# Nanobody swaps at the surface of a lactoylglutathione lyase-like lyase

The target is a lactoylglutathione lyase-like lyase from Gammaproteobacteria.

Target sequence: MLEKFDLTHVHHVNLLVRDLESAKRAYRAKFNIDFIDESLPSRGVLTSRFRVGESWLVLVQPISEGEPMRQLRERGEGLFLLSLGVAQAEDAVPVSFHDDSHTAGELWEVRDGISGWRIVDFEVAGEPKGQLQLAFPQTD

Starting nanobody, numbered sequentially along the chain: QVQLQESGGGLVQPGGSLRLSCAASGDTSDLYIMGWYRQSPGKQRELVATIISSSGRDHVYSVKGRFTISRENAKNAWYLQMNSLKPEDTGVYYCHAIDYSLDLSWGQGTQVTVSS

The two are predicted to dock like this:
């Protein structure tokens, strides 16, 4: 039985921005960046992402009411989510996460992120809800 | 603070068209997001279409290809053109605005009913 997840890398970091095109211009003014754009209106966001080593940096512009807009209103622009890659597949729930899997479904719900990333939220003591995430290996 | 007023709702047959209007008053010089939501019977309010004003340009997004959002800057108004309407499009349609201070305003809603 699996006891714990094995972390592999920082998978992605999300940054809230008020104006995606202005933010992209600001980054391109300093760095050579190939952005990948994705519109997710059903999730109330526009995104533009780029690779930094094995990690993604994801610029997120809220475009409707929802959790990203609420966080932008409450906390302003900036880093708002860290996603950690794990070695195990999404169907391998470790013993250390069994209590999380019994939470009212909202904390342990593996779902599609951008680009088909398979993700789930998790919590550790002393951290606000919704800031930490696991990303599972892509299946091919 | 921005005040919003919808108009143009009503009863329409399947396959018909409606154009909803949202008129904004108050401090309208600083609008960032202008859009439309709908609430169908028994469902939660959902985004239909939005305009994001950025760097002197508008970026338009619509969830359904049958619906088109447009803006008329001189009149502080934006519109939802709904074509090929289906019974599933029945609901209350709300215009909505967010300014650059992220203050949210909603209209009162206008009923759209698509029925024989």
């Amino acid at each position: 039985m699996l006891e714990k997840f094995d972390l592999t890398h920082v998978h992605h970091v999300n940054l809230l921005v008020r104006d995606l095109e202005s933010a992209k211009r600001a980054y391109r003014a300093k760095f050579n960046i190939d952005f990948i754009d994705e519109s997710l209106p059903s999730r109330g966001v526009l995104t533009s992402r780029f690779r930094v080593g094995e990690s993604w940096l994801v610029l997120v512009q809220p475009i409707s009411e929802g959790e990203p807009m609420r966080q932008l209103r409450e906390r302003g622009e900036g880093l708002f989510l860290l996603s950690l890659g794990v070695a195990q597949a999404e169907d391998a729930v470790p013993v250390s996460f069994h209590d999380d899997s019994h939470t009212a479904g909202e904390l342990w719900e593996v779902r599609d992120g951008i680009s088909g990333w398979r993700i789930v939220d998790f919590e550790v003591a002393g951290e606000p809800k919704g800031q930490l995430q696991l990303a599972f290996p892509q299946t091919d | 603070q921005v005040q919003l007023q919808e108009s143009g709702g009503g009863l329409v047959q399947p396959g018909g068209s409606l154009r909803l209007s949202c008129a904004a008053s108050g401090d309208t010089s600083d609008l960032y997001i202008m859009g439309w939501y709908r609430q169908s019977p028994g469902k939660q309010r959902e985004l239909v279409a939005t305009i994001i004003s950025s760097s002197g340009r508008d970026h338009v997004y619509s969830v359904k290809g049958r619906f088109t959002i447009s803006r008329e800057n001189a009149k502080n108004a934006w519109y939802l053109q709904m074509n090929s309407l289906k019974p599933e499009d029945t609901g209350v349609y709300y215009c909505h605005a967010i300014d650059y201070s992220l203050d949210l305003s909603w209209g009162q809603g206008t009923q759209v009913t698509v029925s024989s």

All structures and binding outcomes here are computed predictions rather than measurements.

## The loops facing target R18 and R73

Binder Y32, in CDR1, rests against target R18 and hydrogen-bonds to its backbone, while binder Y100, in CDR3, bonds to R18 through its own backbone. Is complex formation favoured or disfavoured by Y32T+Y100E?

Favoured, in the prediction. T32 has no lasting contact, and E100 only grazes R18. Elsewhere, binder I52 gains target L46 and binder Y61 gains target S39 and P41, while binder Y37 loses its bond to the target E65 backbone and binder L47 leaves target S64. The nanobody may be settling differently, though neither swap can claim the credit alone. Both are carried forward.

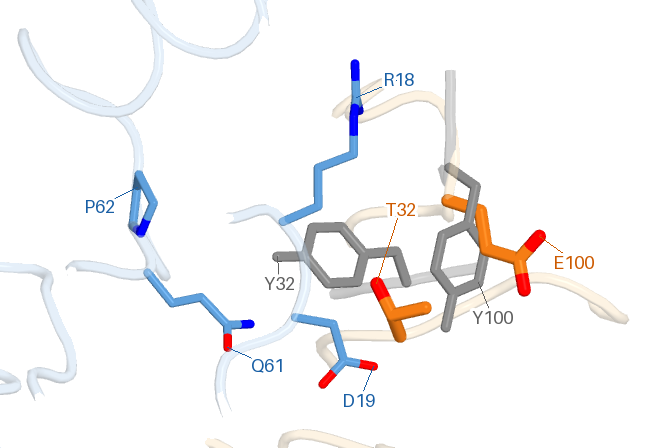
Y32T+Y100E near target R18, D19, Q61 and P62, with old side chains gray, new ones orange and target residues blue. The close-ups each come from a single predicted structure, whose polar contacts are dashed; the text goes by what most predictions agree on, which may be fewer bonds.

Binder I98 brushes target I63 and M69. Binder L102 nestles among target R18, M69, L72 and R73, with a backbone hydrogen bond to R73. May I ask whether I98Y+L102E is bad news for binding?

Yes, predicted binding is weaker than for the best design so far. No reliable pose emerges, so we can only suspect that a charge at 102 or a ring at 98 fits poorly against these largely nonpolar surfaces.

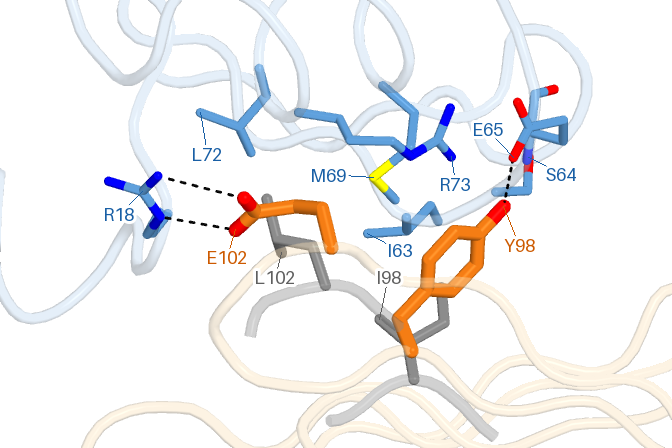
I98Y+L102E among target R18, I63, E65, M69, L72 and R73.

Binder I33 lies against target I63, and binder L102 sits in the patch around target L72. What happens to affinity when I33L+L102Q is introduced?

Predicted affinity falls sharply, and the mutant cannot be placed with confidence. Glutamine is uncharged but polar, so it may be a poor substitute for leucine. The altered branching at 33 could also matter.

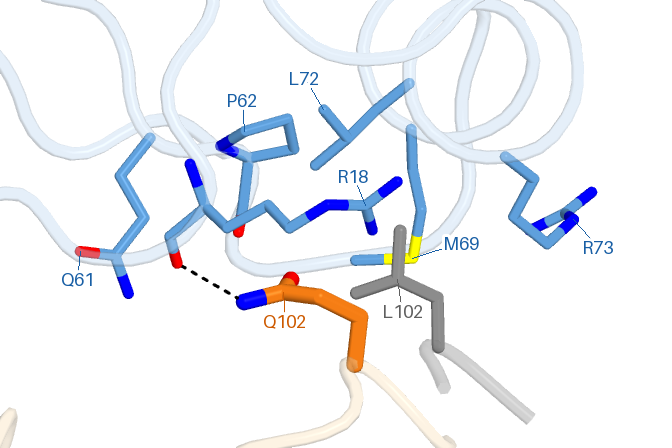
L102Q with target R18, M69, L72 and R73.

Near binder L102 and its patch, binder L104 makes faint contact with target E65. Does L102Y+L104K favour or disfavour the complex?

It strongly disfavours the modelled complex, leaving no dependable pose. Lysine near glutamate sounds attractive, but any attraction may be outweighed by a bulky tyrosine at 102. The two effects cannot be separated here.

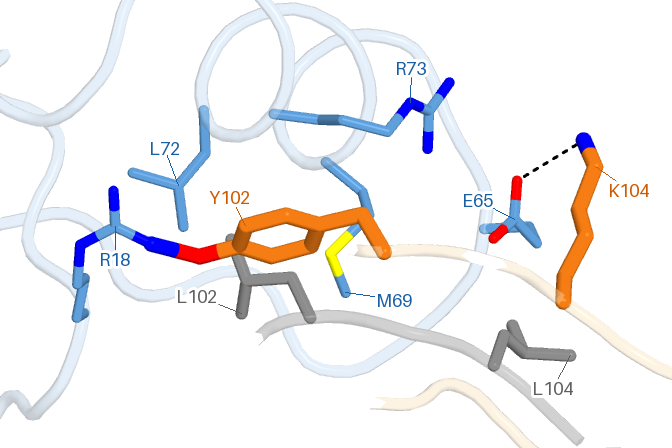
L102Y+L104K with target R18, E65, M69, L72 and R73.

## CDR2 and the other loops, around target R25 and I63

Binder S55 hydrogen-bonds to target R25, and binder E100 just reaches target R18. Is S55A+E100F bad news for binding?

No, neither good nor bad: predicted binding is about the same, and the mutant is set aside. A55 only skims target D19 and R25, while F100 makes a backbone hydrogen bond to R18. Perhaps the serine's bond is worth little, or the two changes offset each other.

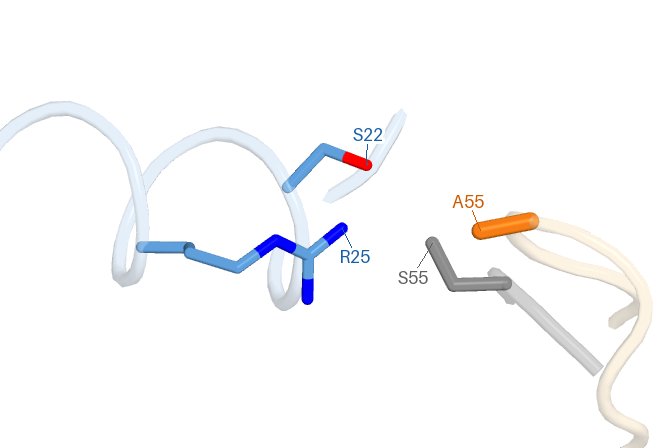
S55A beside target S22 and R25.

Binder T50 lightly touches target I63. What becomes of affinity with T50D alone?

Computed affinity drops steeply, with no trustworthy pose. A likely cause is the cost of stripping water from a carboxylate beside an isoleucine, which offers nothing to pair with the charge. Even a position with little contact can be demanding.

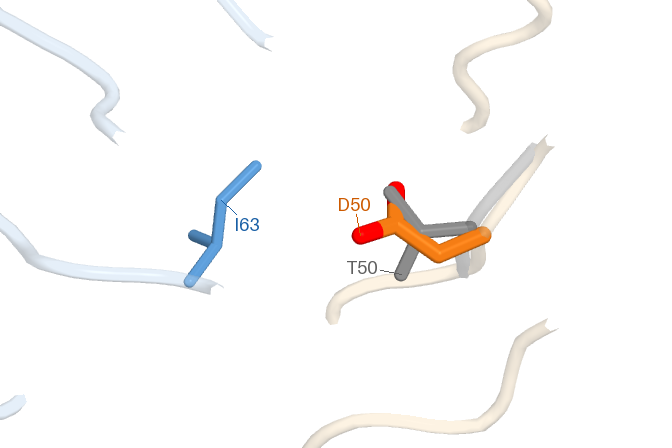
T50D, laid onto the earlier design's pose, beside target I63.

Binder E100 is at the very edge of contact with target R18. Is complex formation favoured or disfavoured by the charge reversal E100R?

Neither; predicted formation is essentially unaffected, and E100 stays. R100 grazes R18 just as glutamate does, which suggests that side-chain charge counts for little here.

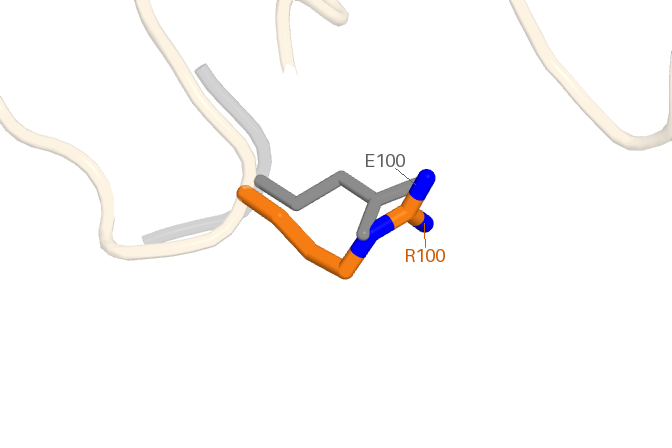
E100R, with no target residue close enough to be drawn.

Binder I52 leans on target L46 and I63, and binder L104 brushes target E65. Would you call I52H+L104R bad news?

Yes, very bad news for predicted binding. There is no credible pose to inspect. Histidine may be too polar or the wrong shape for those two aliphatic partners, and the long arginine may add trouble of its own.

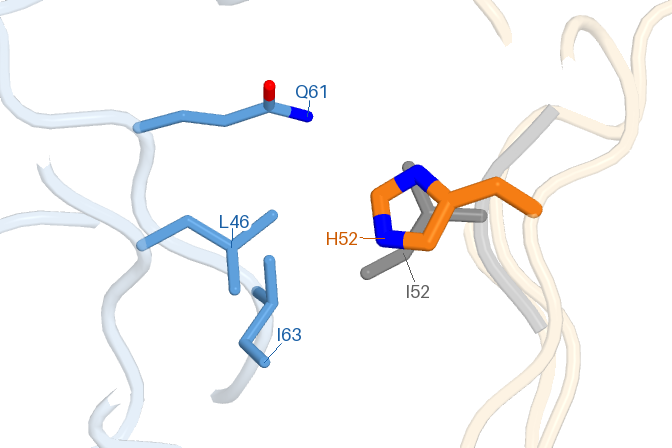
I52H, laid onto the earlier design's pose, with target L46, Q61 and I63.

Binder T28 has no stable contact, while binder R57 sits near the like charge of target R25. What happens to affinity with T28I+R57T?

Modelled affinity holds steady, so neither swap is kept. Neither new residue engages the target, and binder I52 loses touch with target I63. Any relief from repulsion seems to be small or cancelled out.

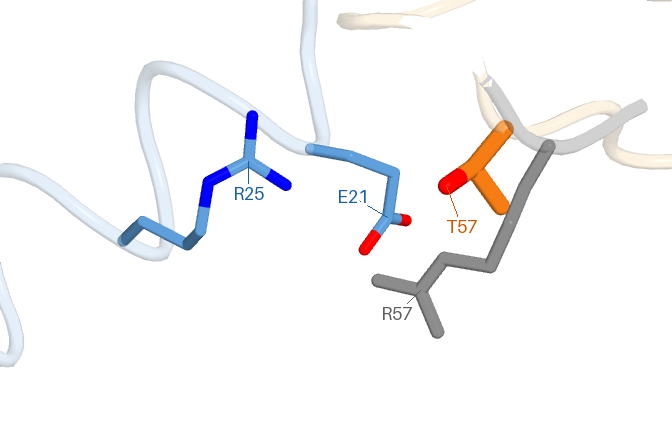
R57T near target E21 and R25.

Recall that binder L102 contacts target R18, M69, L72 and R73. Is the complex favoured or disfavoured by L102V alone?

Disfavoured, the prediction says, and the pose becomes uncertain. Valine is nonpolar too, but shorter and branched closer to the backbone. This single swap suggests that the site depends on leucine's reach and shape as well as its greasiness.

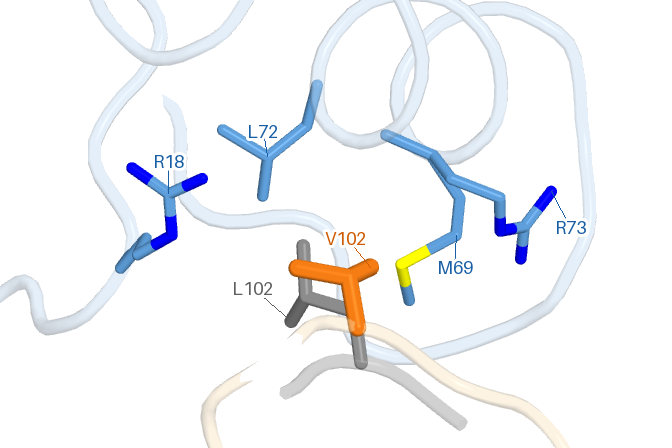
L102V among target R18, M69, L72 and R73.

In CDR2, binder I52 touches target L46 and I63, and binder S55 bonds to target R25. If you don't mind my asking, is I52S+S55N bad news?

Yes, binding is predicted to weaken. S52 hydrogen-bonds to target Q61 and N55 to target S22, while binder Y61 loses target S39. The new bonds probably fail to repay the nonpolar packing given up.

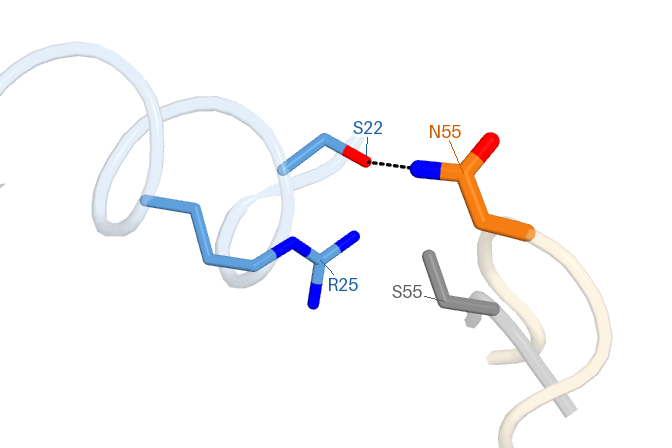
S55N, from I52S+S55N, beside target S22 and R25.

We start again from binder S55 bonded to target R25 and binder E100 grazing target R18. Where does affinity go with S55N+E100D?

Predicted affinity stays about level, and the best design so far stands. N55 again bonds to target S22, and D100 makes a backbone hydrogen bond to R18. Since asparagine appears tolerable here, I52S is the likelier cause of the previous mutant's loss.

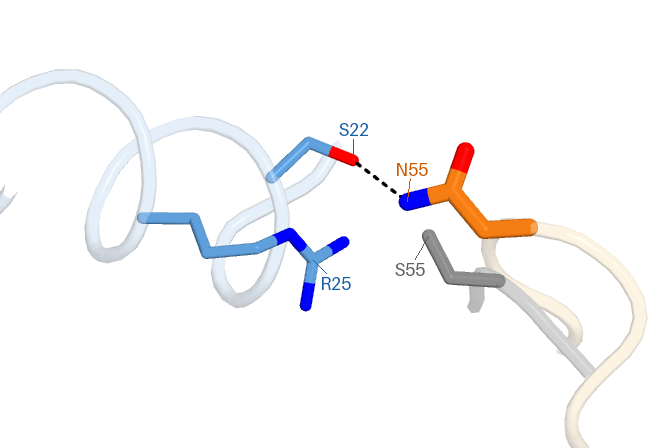
S55N, from S55N+E100D, beside target S22 and R25.

Take binder I52, against target L46 and I63, and binder S55, bonded to target R25, once more. Is complex formation favoured or disfavoured by I52V+S55E?

Strongly favoured in the model, and this mutant becomes the best design so far. V52 keeps I63, while E55 forms a salt bridge with R25 and a hydrogen bond to target S22. Binder Y37 regains the target E65 backbone, binder L47 regains target S64, and binder V63 meets target S42, although binder L102 loses target M69.

Glutamate plausibly offers this helix a charge and reach that serine, alanine and asparagine lack, while valine keeps position 52 nonpolar. Still, the gain belongs to the pair.

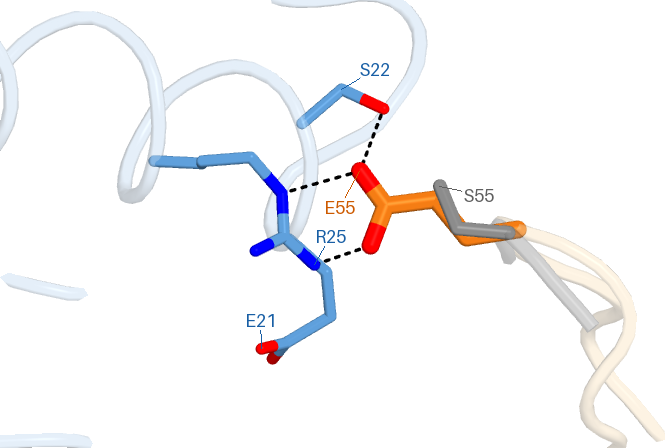
S55E with target E21, S22 and R25.

## The binder surface along target I63 to E65

Binder L102 now rests on target R18, L72 and R73, and binder L104 on target E65. Is L102F+L104H bad news for binding?

Yes, predicted binding is far weaker. F102 keeps R18, L72 and the backbone bond to R73, trading its packing against R73 for target M69. H104 still lies against E65. These modest contact changes do not explain so large a loss.

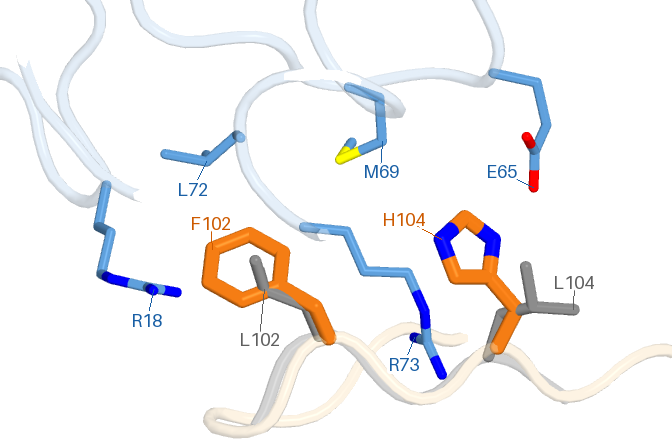
L102F+L104H with target R18, E65, M69, L72 and R73.

Binder L104 presses against target E65. What happens to affinity when L104S is introduced by itself?

Predicted affinity rises, and the swap is carried forward. S104 hydrogen-bonds to E65. A small hydroxyl probably suits the carboxylate better than a hydrocarbon does. The larger polar residues lysine, arginine and histidine all appear here in poorer mutants, but always with a second swap.

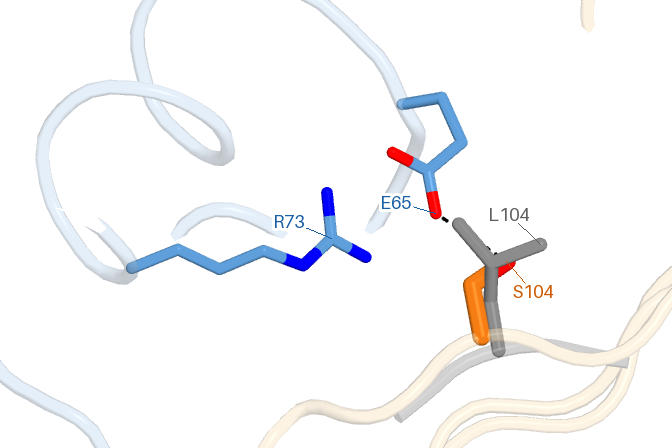
L104S near target E65 and R73.

Binder H96 both touches and hydrogen-bonds to target E65, and binder E100 now has a backbone bond to target R18. Does H96R+E100Y favour or disfavour the complex?

It disfavours the computed complex. Y100 keeps the backbone bond. R96 forms a salt bridge with E65 but also approaches the positive target R73. Binder Y37 loses both its bond and its packing with E65, and binder L47 loses target S64. Since position 100 seems tolerant, the arginine is the likelier culprit, perhaps through repulsion and disturbance of its neighbours.

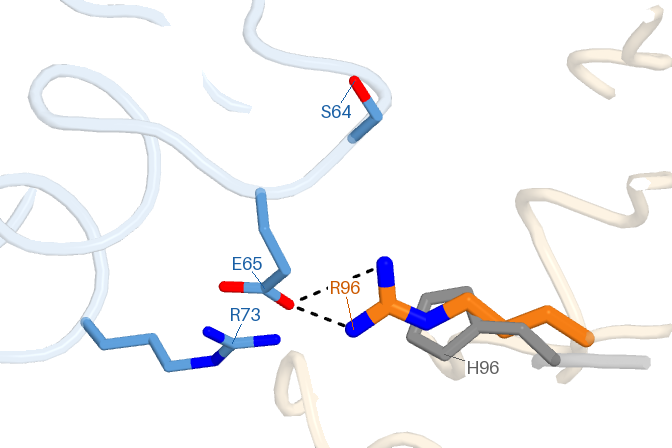
H96R with target S64, E65 and R73.

Binder I33 and T50 both lie against target I63. May I ask whether I33D+T50S is bad news?

Yes, expected binding falls a long way, and no convincing pose is found. As with T50D, an aspartate is introduced where the binder meets I63, and may be costly to bury. Losing threonine's methyl group could contribute too.

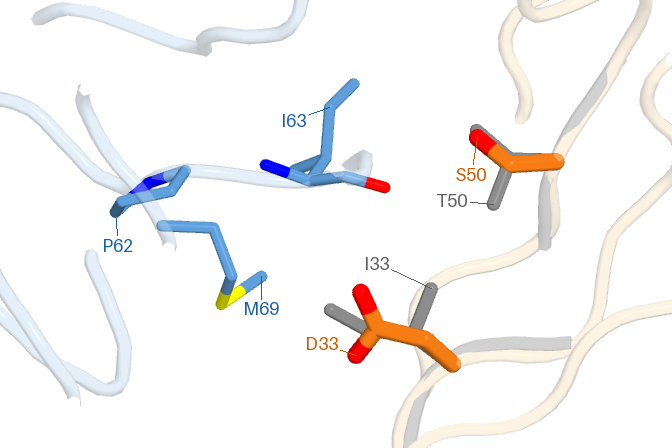
I33D+T50S, laid onto the earlier design's pose, with target P62, I63 and M69.

## The whole interface

The best design overall carries Y32T+I52V+S55E+Y100E+L104S. It is predicted to bind far better than the starting nanobody, with a confidently modelled interface.

Final sequence: QVQLQESGGGLVQPGGSLRLSCAASGDTSDLTIMGWYRQSPGKQRELVATIVSSEGRDHVYSVKGRFTISRENAKNAWYLQMNSLKPEDTGVYYCHAIDESLDSSWGQGTQVTVSS

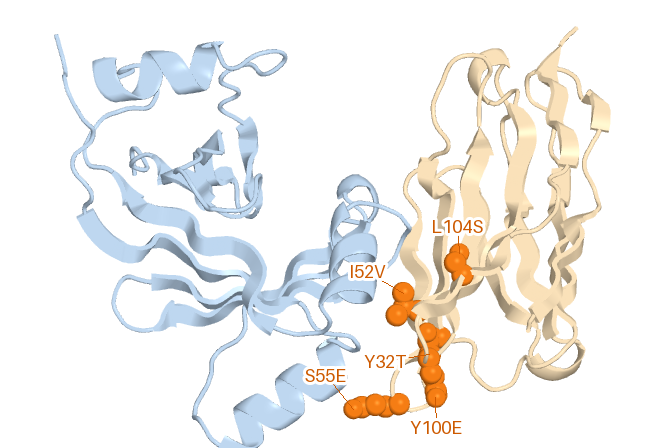
The final complex, with the target pale blue, the binder pale orange and side chains that differ from the start as orange spheres.

So what does this target want from a binder? The predictions favour compact, uncharged side chains around target I63, supplied by binder I33, T50 and V52. They favour leucine at binder position 102, against target R18, L72 and R73, since every mutant replacing it fares worse. The binder's framework contributes as well, with Y37, L47, Y61 and V63 covering target S39, P41, S42, L46, S64 and E65.

At the polar sites, the favoured design puts binder E55 against target S22 and R25, and offers target E65 hydrogen bonds from binder H96 and a small serine at 104. Binder position 100 bonds through its backbone and appears to accept varied side chains.

The predictions argue against aspartate near target I63, polar residues at binder position 52, and long positive side chains near target E65, where target R73 is also close. Much of that evidence comes from paired swaps, so the firmest lessons are to keep binder L102, avoid aspartate at 50 and prefer serine to leucine at 104.